The starting design is a nanobody modelled against a putative pre-16S rRNA nuclease from Lactobacillus acidophilus. All structures and outcomes here are model predictions, untested by experiment. Residues are numbered sequentially along each chain, not by an antibody scheme.

Target: MRLLGLDVGSKTVGVAISDELGITAQKLETIQIDETKYNFGMRPLKKLVRQYDVDGFVLGLPKNMDGTSGNSVARSKAYGKRLEEKFNLPVYYSDERLTTIESRRVLIEDAGMHDRKKRKQVIDQMAAVLILQNYLDLHRKD

Starting design: QVQLVETGGGLVQPGGSLRLSCTASGFKLIYFQTTWYRQAPGKQRELVAVIRPLSTDTNYTDSVRGRFTISRDNTKNMVYLQMNSLKPEDTAVYYCNVQLLGSWGQGTQVTVSS

Predicted complex (target, then binder):
């Protein structure tokens, strides 16, 4: 079962992909979007779905640190409905709080990486990967 | 600066054992998920084993479960794949990969034959 994990922002959608066994997540690409031009990145996503025989999507629900929903949650849910309509594939949600992502940022900064460019690369791509990885870990069949 | 190097491959008879090593430099492996993959000629690269960050939590593809063990040595900054009861179908190039870095080593060849 191959899933795409999506980090939906206002200008980009970060994309991660699972292995066929649903054990690991890896970065795949970043799609540029423009909500003011109604460009939600469906054409690049269609290519990925066909290329990898994708079975579904996982979207993050980034909540405020106190667990309340914000504008980012509404954006993710609206994007999920677009995916269901376009692809007729299941859309799952990972209930992630901002503190989870910030906690991993702190740990990555402790990782001993002296290469600032590589460290920035890790931080920039981690949201989609962590969204999907967390979903896979919570739905793990042992 | 960030590098991964796989070692420990070789030729072994069926039923034999090998231990692969993945050595990291430029960062601490404990903070990242590390995965072993393999690729046989003419086949897709497939997942073998994974070890989670900051823990000893592991997982394996079914074909190696019970025969292979992934582990991490934090003082040496290495991840290992202990391969026991090797079979001809385990013949492949083995790669280690660190999640989020997008980096792969050059791989190490494992050949299991009589």
């Amino acid at each position: 079962m191959r899933l795409l994990g999506l980090d939906v922002g206002s200008k980009t959608v970060g994309v991660a992909i699972s292995d066929e066994l649903g054990i690991t997540a890896q970065k795949l690409e970043t799609i540029q979007i423009d909500e003011t031009k109604y460009n939600f990145g469906m054409r690049p996503l269609k290519k990925l779905v066909r290329q990898y025989d994708v079975d579904g999507f996982v979207l993050g629900l980034p909540k405020n640190m106190d667990g309340t929903s914000g504008n980012s949650v509404a954006r993710s849910k609206a994007y999920g409905k677009r995916l269901e309509e376009k692809f007729n594939l299941p859309v799952y949600y990972s209930d992630e709080r901002l503190t989870t992502i910030e906690s991993r940022r702190v740990l990555i900064e402790d990782a001993g990486m002296h290469d600032r460019k590589k460290r920035k690369q890790v931080i920039d791509q981690m949201a989609a990967v962590l969204i999907l990885q967390n979903y896979l870990d919570l739905h793990r069949k042992d | 600066q960030v590098q991964l190097v796989e070692t420990g491959g070789g030729l072994v008879q069926p039923g034999g054992s090998l231990r692969l090593s993945c050595t990291a430099s430029g960062f601490k492996l404990i903070y990242f998920q590390t995965t072993w993959y393999r690729q046989a000629p003419g086949k897709q690269r497939e997942l073998v084993a994974v070890i989670r960050p900051l823990s000893t939590d592991t997982n394996y593809t079914d074909s190696v479960r019970g025969r292979f063990t992934i582990s991490r040595d934090n003082t040496k900054n290495m991840v290992y794949l202990q391969m026991n009861s090797l079979k001809p179908e385990d013949t492949a190039v083995y790669y280690c990969n660190v999640q989020l870095l997008g980096s792969w080593g050059q791989g190490t060849q494992v050949t299991v034959s009589s």

In CDR1, the binder's Y31 and F32 lie against the target around L107, I108 and A111. In CDR2, R52 and D57 form salt bridges with the target's D137 and R140. In CDR3, L100 covers the target's helical residues V122, M126 and V129, while framework Y37 hydrogen-bonds to its T24 and Q26. Each step mutates the working design, the best so far, and is compared with it.

Problem: What does L100→D + S103→L do in CDR3?

Solution: Predicted binding is reduced, and the starting design stays. D100 trades leucine's nonpolar contacts with the target's V122, M126 and V129 for a salt bridge to its R104, and position 103 loses a faint contact with the target's K118. The new charge pair may not repay the lost packing, though neither mutation is isolated.

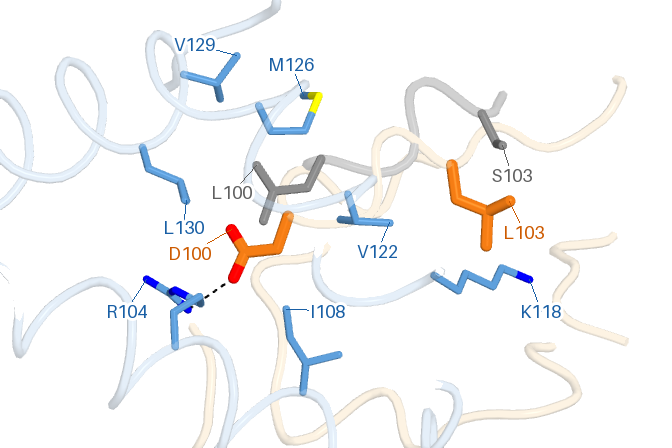
L100→D + S103→L near the target's R104, V122, M126 and V129, with old side chains gray, new ones orange and target residues blue. Here and below, any dashes link polar atoms that lie close in one sampled model; some don't hold up in repeat predictions, and the text doesn't count them.

Problem: How does G102→A, also in CDR3, fare?

Solution: Predicted binding is improved, and A102 enters the working design. Glycine had no lasting contact, whereas alanine grazes the target's M126, and the binder's L100 now reaches the target's L130. So small a contact suggests that part of the benefit comes from restraining a flexible backbone.

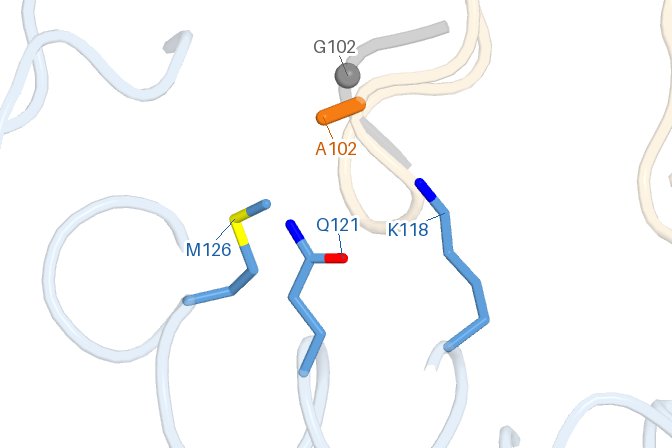
G102→A with the target's K118, Q121 and M126.

Problem: What follows from F27→Y in CDR1?

Solution: Predicted binding is essentially unchanged, so F27 stays. Phenylalanine only brushed the target's A111; tyrosine rests against its G112 and M113 and hydrogen-bonds to its K118. Losses elsewhere, including the binder's N97 hydrogen bond to the target's Q26, may offset these gains.

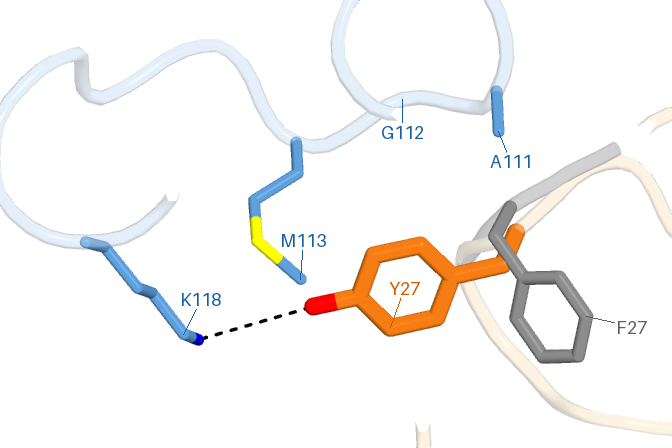
F27→Y with the target's A111, G112, M113 and K118.

Problem: What comes of K28→Y in CDR1 + L101→A in CDR3?

Solution: Predicted binding is much weaker, and the pair is dropped. K28 had lightly touched the target's A111, and L101 had leaned on its M113. Alanine shortens that nonpolar side chain, but the variant cannot be placed reliably, and neither mutation can be singled out.

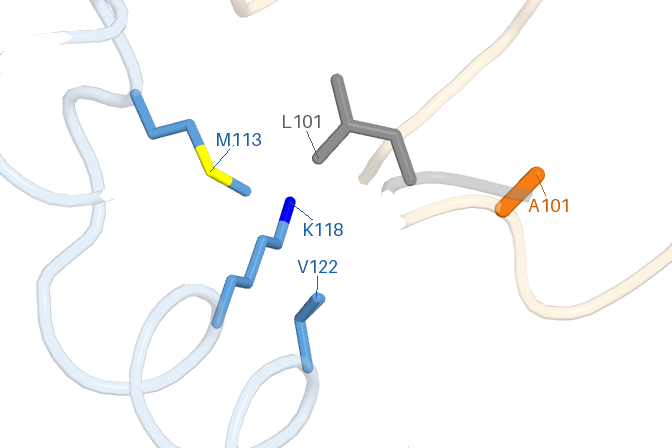
L101→A with the target's M113, K118 and V122.

Problem: What happens with F27→W?

Solution: The variant is predicted to bind worse, so F27 remains. Tryptophan exchanges a slight contact with the target's A111 for packing against its M113, but the binder's L101 loses M113 and L47 loses the target's T24. Tyrosine incurred those losses too, and its added hydrogen bond may have compensated where tryptophan cannot.

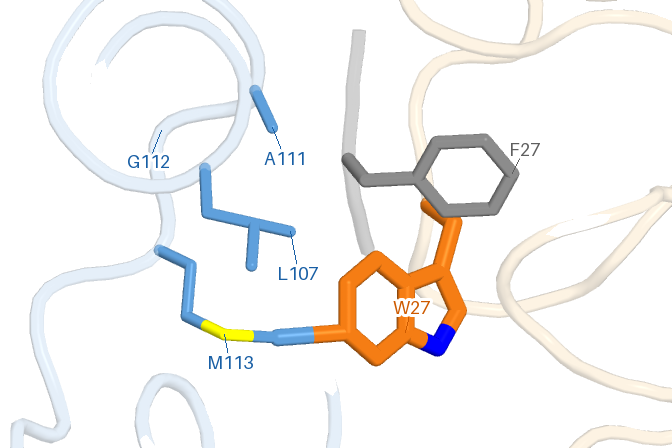
F27→W with the target's L107, A111, G112 and M113.

Problem: What is the effect of D57→A in CDR2?

Solution: Predicted binding is weaker, and D57 is kept. Aspartate formed a salt bridge with the target's R140, while alanine makes no steady contact. Losing that charge pair is the likely cost.

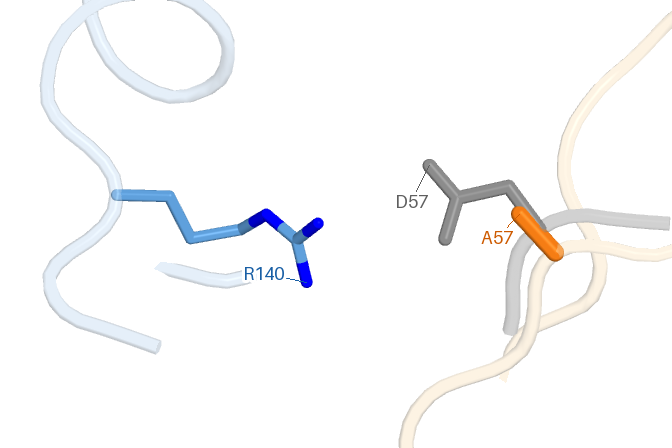
D57→A with the target's R140.

Problem: How does CDR1 take F32→W?

Solution: The variant is predicted to bind far more weakly and is discarded. Phenylalanine sat against the target's I108 and A111; tryptophan meets its V106 instead, and the pose shifts. The binder's Y31 also loses the target's A111. The larger ring probably does not fit the original site.

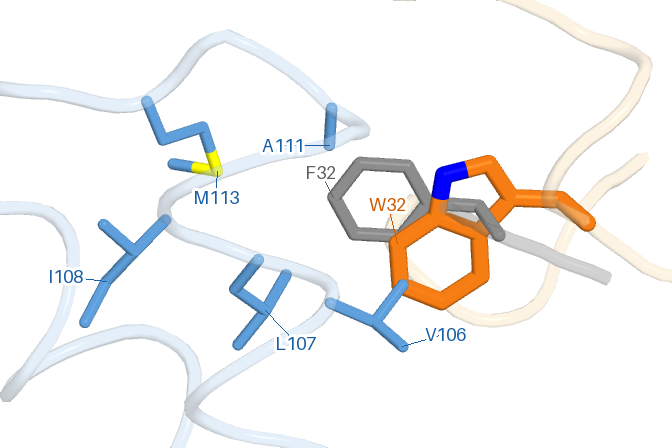
F32→W with the target's V106, L107, I108, A111 and M113.

Problem: What does R52→K do in CDR2?

Solution: The variant is predicted to bind better and becomes the working design. Arginine paired with the target's D137 and hydrogen-bonded to its I23 backbone, but lay close to its positively charged R140. Lysine keeps only the salt bridge. Relief from like-charge repulsion plausibly outweighs the lost hydrogen bond.

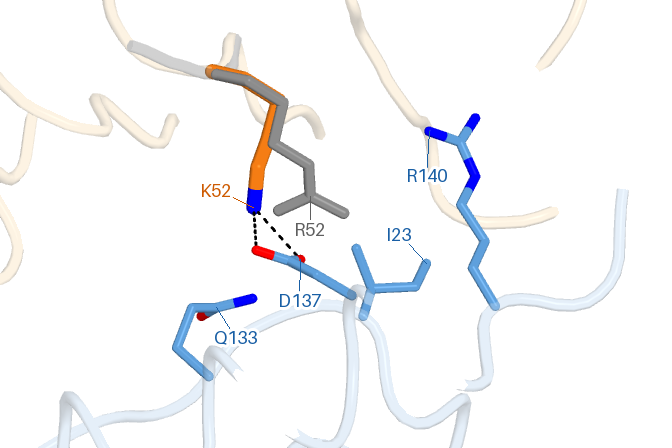
R52→K with the target's I23, Q133, D137 and R140.

Problem: What results from Q99→E + L100→F in CDR3?

Solution: Predicted binding is stronger, and both mutations are carried forward. The pose shifts. Position 99 gives up hydrogen bonds to the target's A25 backbone and Q133, gaining a salt bridge to its R104, a backbone hydrogen bond to its K27 and contact with its M126. Position 100 moves from the target's L130 onto V122 and M126. Unlike D100 earlier, this arrangement pairs with R104 while keeping the nonpolar patch covered, which may explain the result, though the credit cannot be divided.

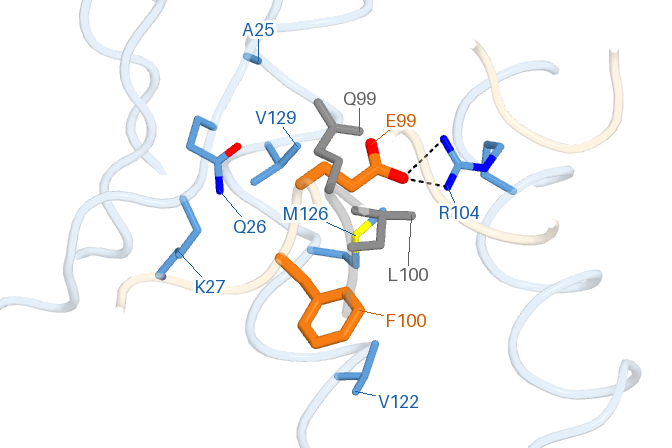
Q99→E + L100→F with the target's K27, R104, V122, M126 and V129.

Problem: Does K28→D in CDR1 matter?

Solution: Predicted binding is about the same, so K28 stays. Lysine has no steady contact in the shifted pose, and aspartate merely skims the target's G112. The position seems too peripheral for its charge to matter.

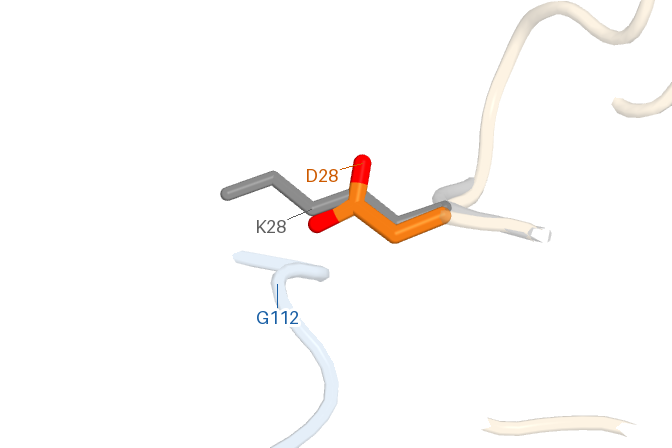
K28→D with the target's G112.

Problem: Where does F100→T in CDR3 lead?

Solution: Predicted binding is greatly reduced, and F100 is retained. Threonine touches the target's L130 instead of V122 and M126, and the binder's Y31 loses its backbone hydrogen bond to the target's R104. This lone mutation suggests that the patch needs a large nonpolar side chain.

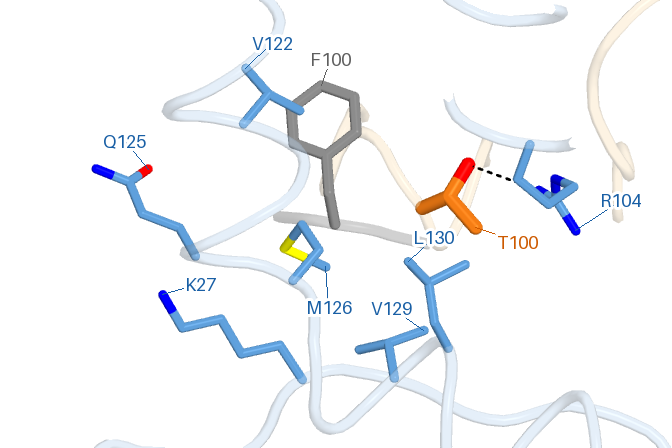
F100→T with the target's R104, V122, M126, V129 and L130.

Problem: What about F27→K in CDR1?

Solution: The variant is predicted to bind much worse and is set aside. Phenylalanine only grazed the target's M113, yet with lysine no dependable pose emerges. The contacts do not explain so large a change; perhaps a ring of about phenylalanine's size supports the shape of CDR1.

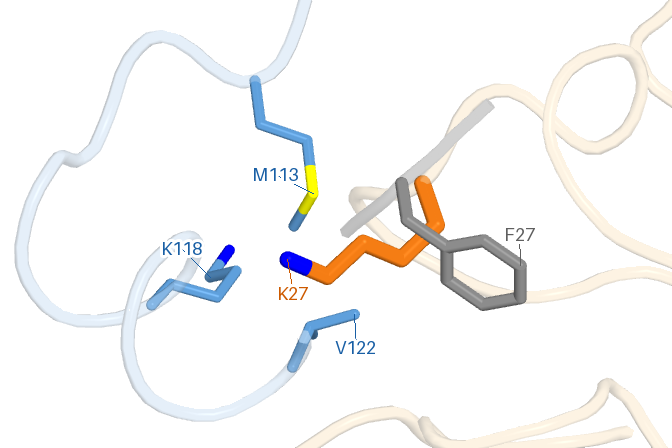
F27→K, laid onto the earlier design's pose, with the target's M113, K118 and V122.

Problem: What is the effect of T34→V in CDR1 + S55→K in CDR2?

Solution: Predicted binding is effectively unchanged, and neither is adopted. Neither position holds a contact before or after, and a new contact between the binder's Y31 and the target's L107 makes no evident difference.

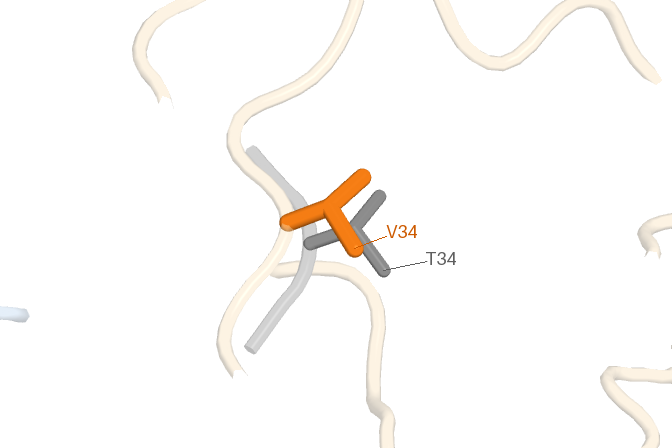
T34→V, with no target residue near enough to draw.

Problem: How does V50→L in CDR2 + F100→D in CDR3 fare?

Solution: Predicted binding is far weaker, and the working design stands. Position 50 loses the target's T24, position 100 loses its V122 and M126, and the binder adopts a different pose. This fits the need for nonpolar bulk at 100, although L50 may also contribute.

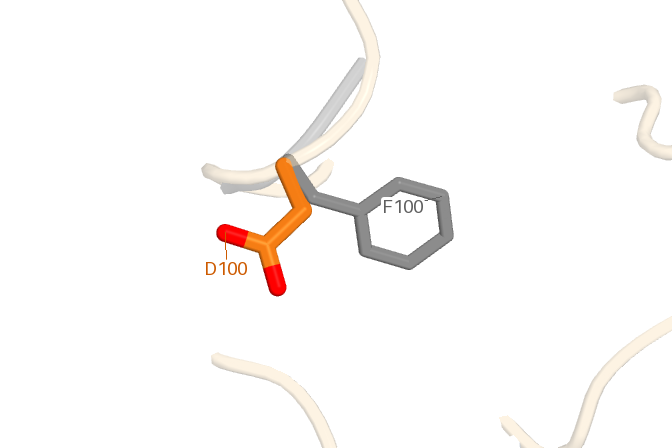
F100→D, with the old binder laid onto the new pose and no target residue near enough to draw.

Problem: What does A102→Q do in CDR3?

Solution: Predicted binding holds level, so A102 remains. Alanine now lies against the target's K27, and glutamine does the same. Its extra length and amide apparently add nothing useful.

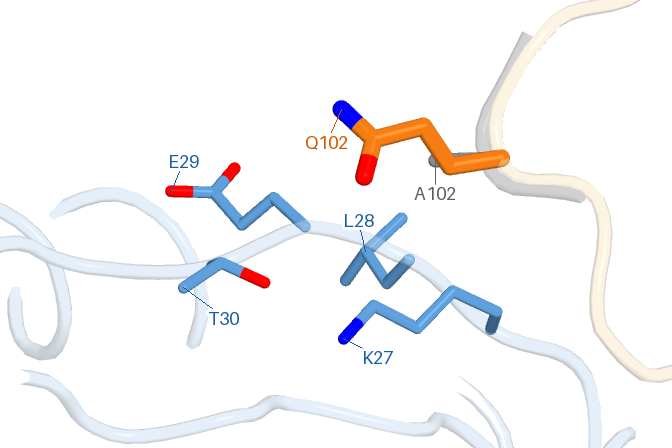
A102→Q with the target's K27, L28, E29 and T30.

The best design carries G102→A + R52→K + Q99→E + L100→F. It is predicted to bind far more tightly than the start, with a confidently modelled interface.

Final design: QVQLVETGGGLVQPGGSLRLSCTASGFKLIYFQTTWYRQAPGKQRELVAVIKPLSTDTNYTDSVRGRFTISRDNTKNMVYLQMNSLKPEDTAVYYCNVEFLASWGQGTQVTVSS

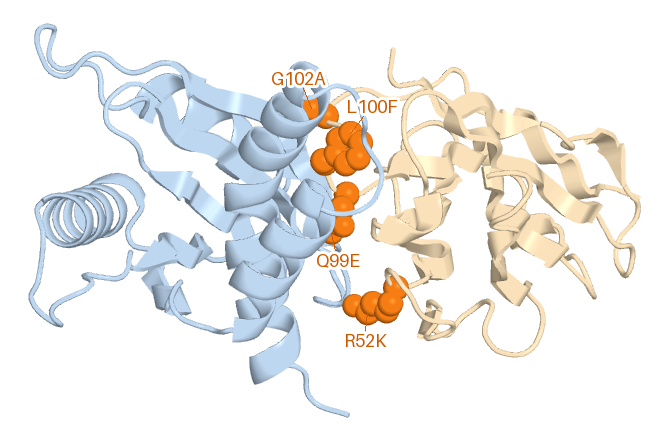
The final complex, with the target pale blue, the binder pale orange and side chains that differ from the start as orange spheres.

Against this target, the predictions favor a large nonpolar residue at binder position 100, covering the target's V122 and M126, alongside glutamate at 99 pairing with its R104. They favor phenylalanine at 32 against the target's I108, phenylalanine or tyrosine at 27, and alanine over glycine at 102, where glutamine also serves. In CDR2, lysine at 52 suits the target's D137, and aspartate at 57 is preferred to alanine, although its salt bridge is not among the final contacts. The predictions argue against small polar or acidic residues at 100, tryptophan at 27 or 32, lysine at 27, and arginine at 52 beside the target's R140.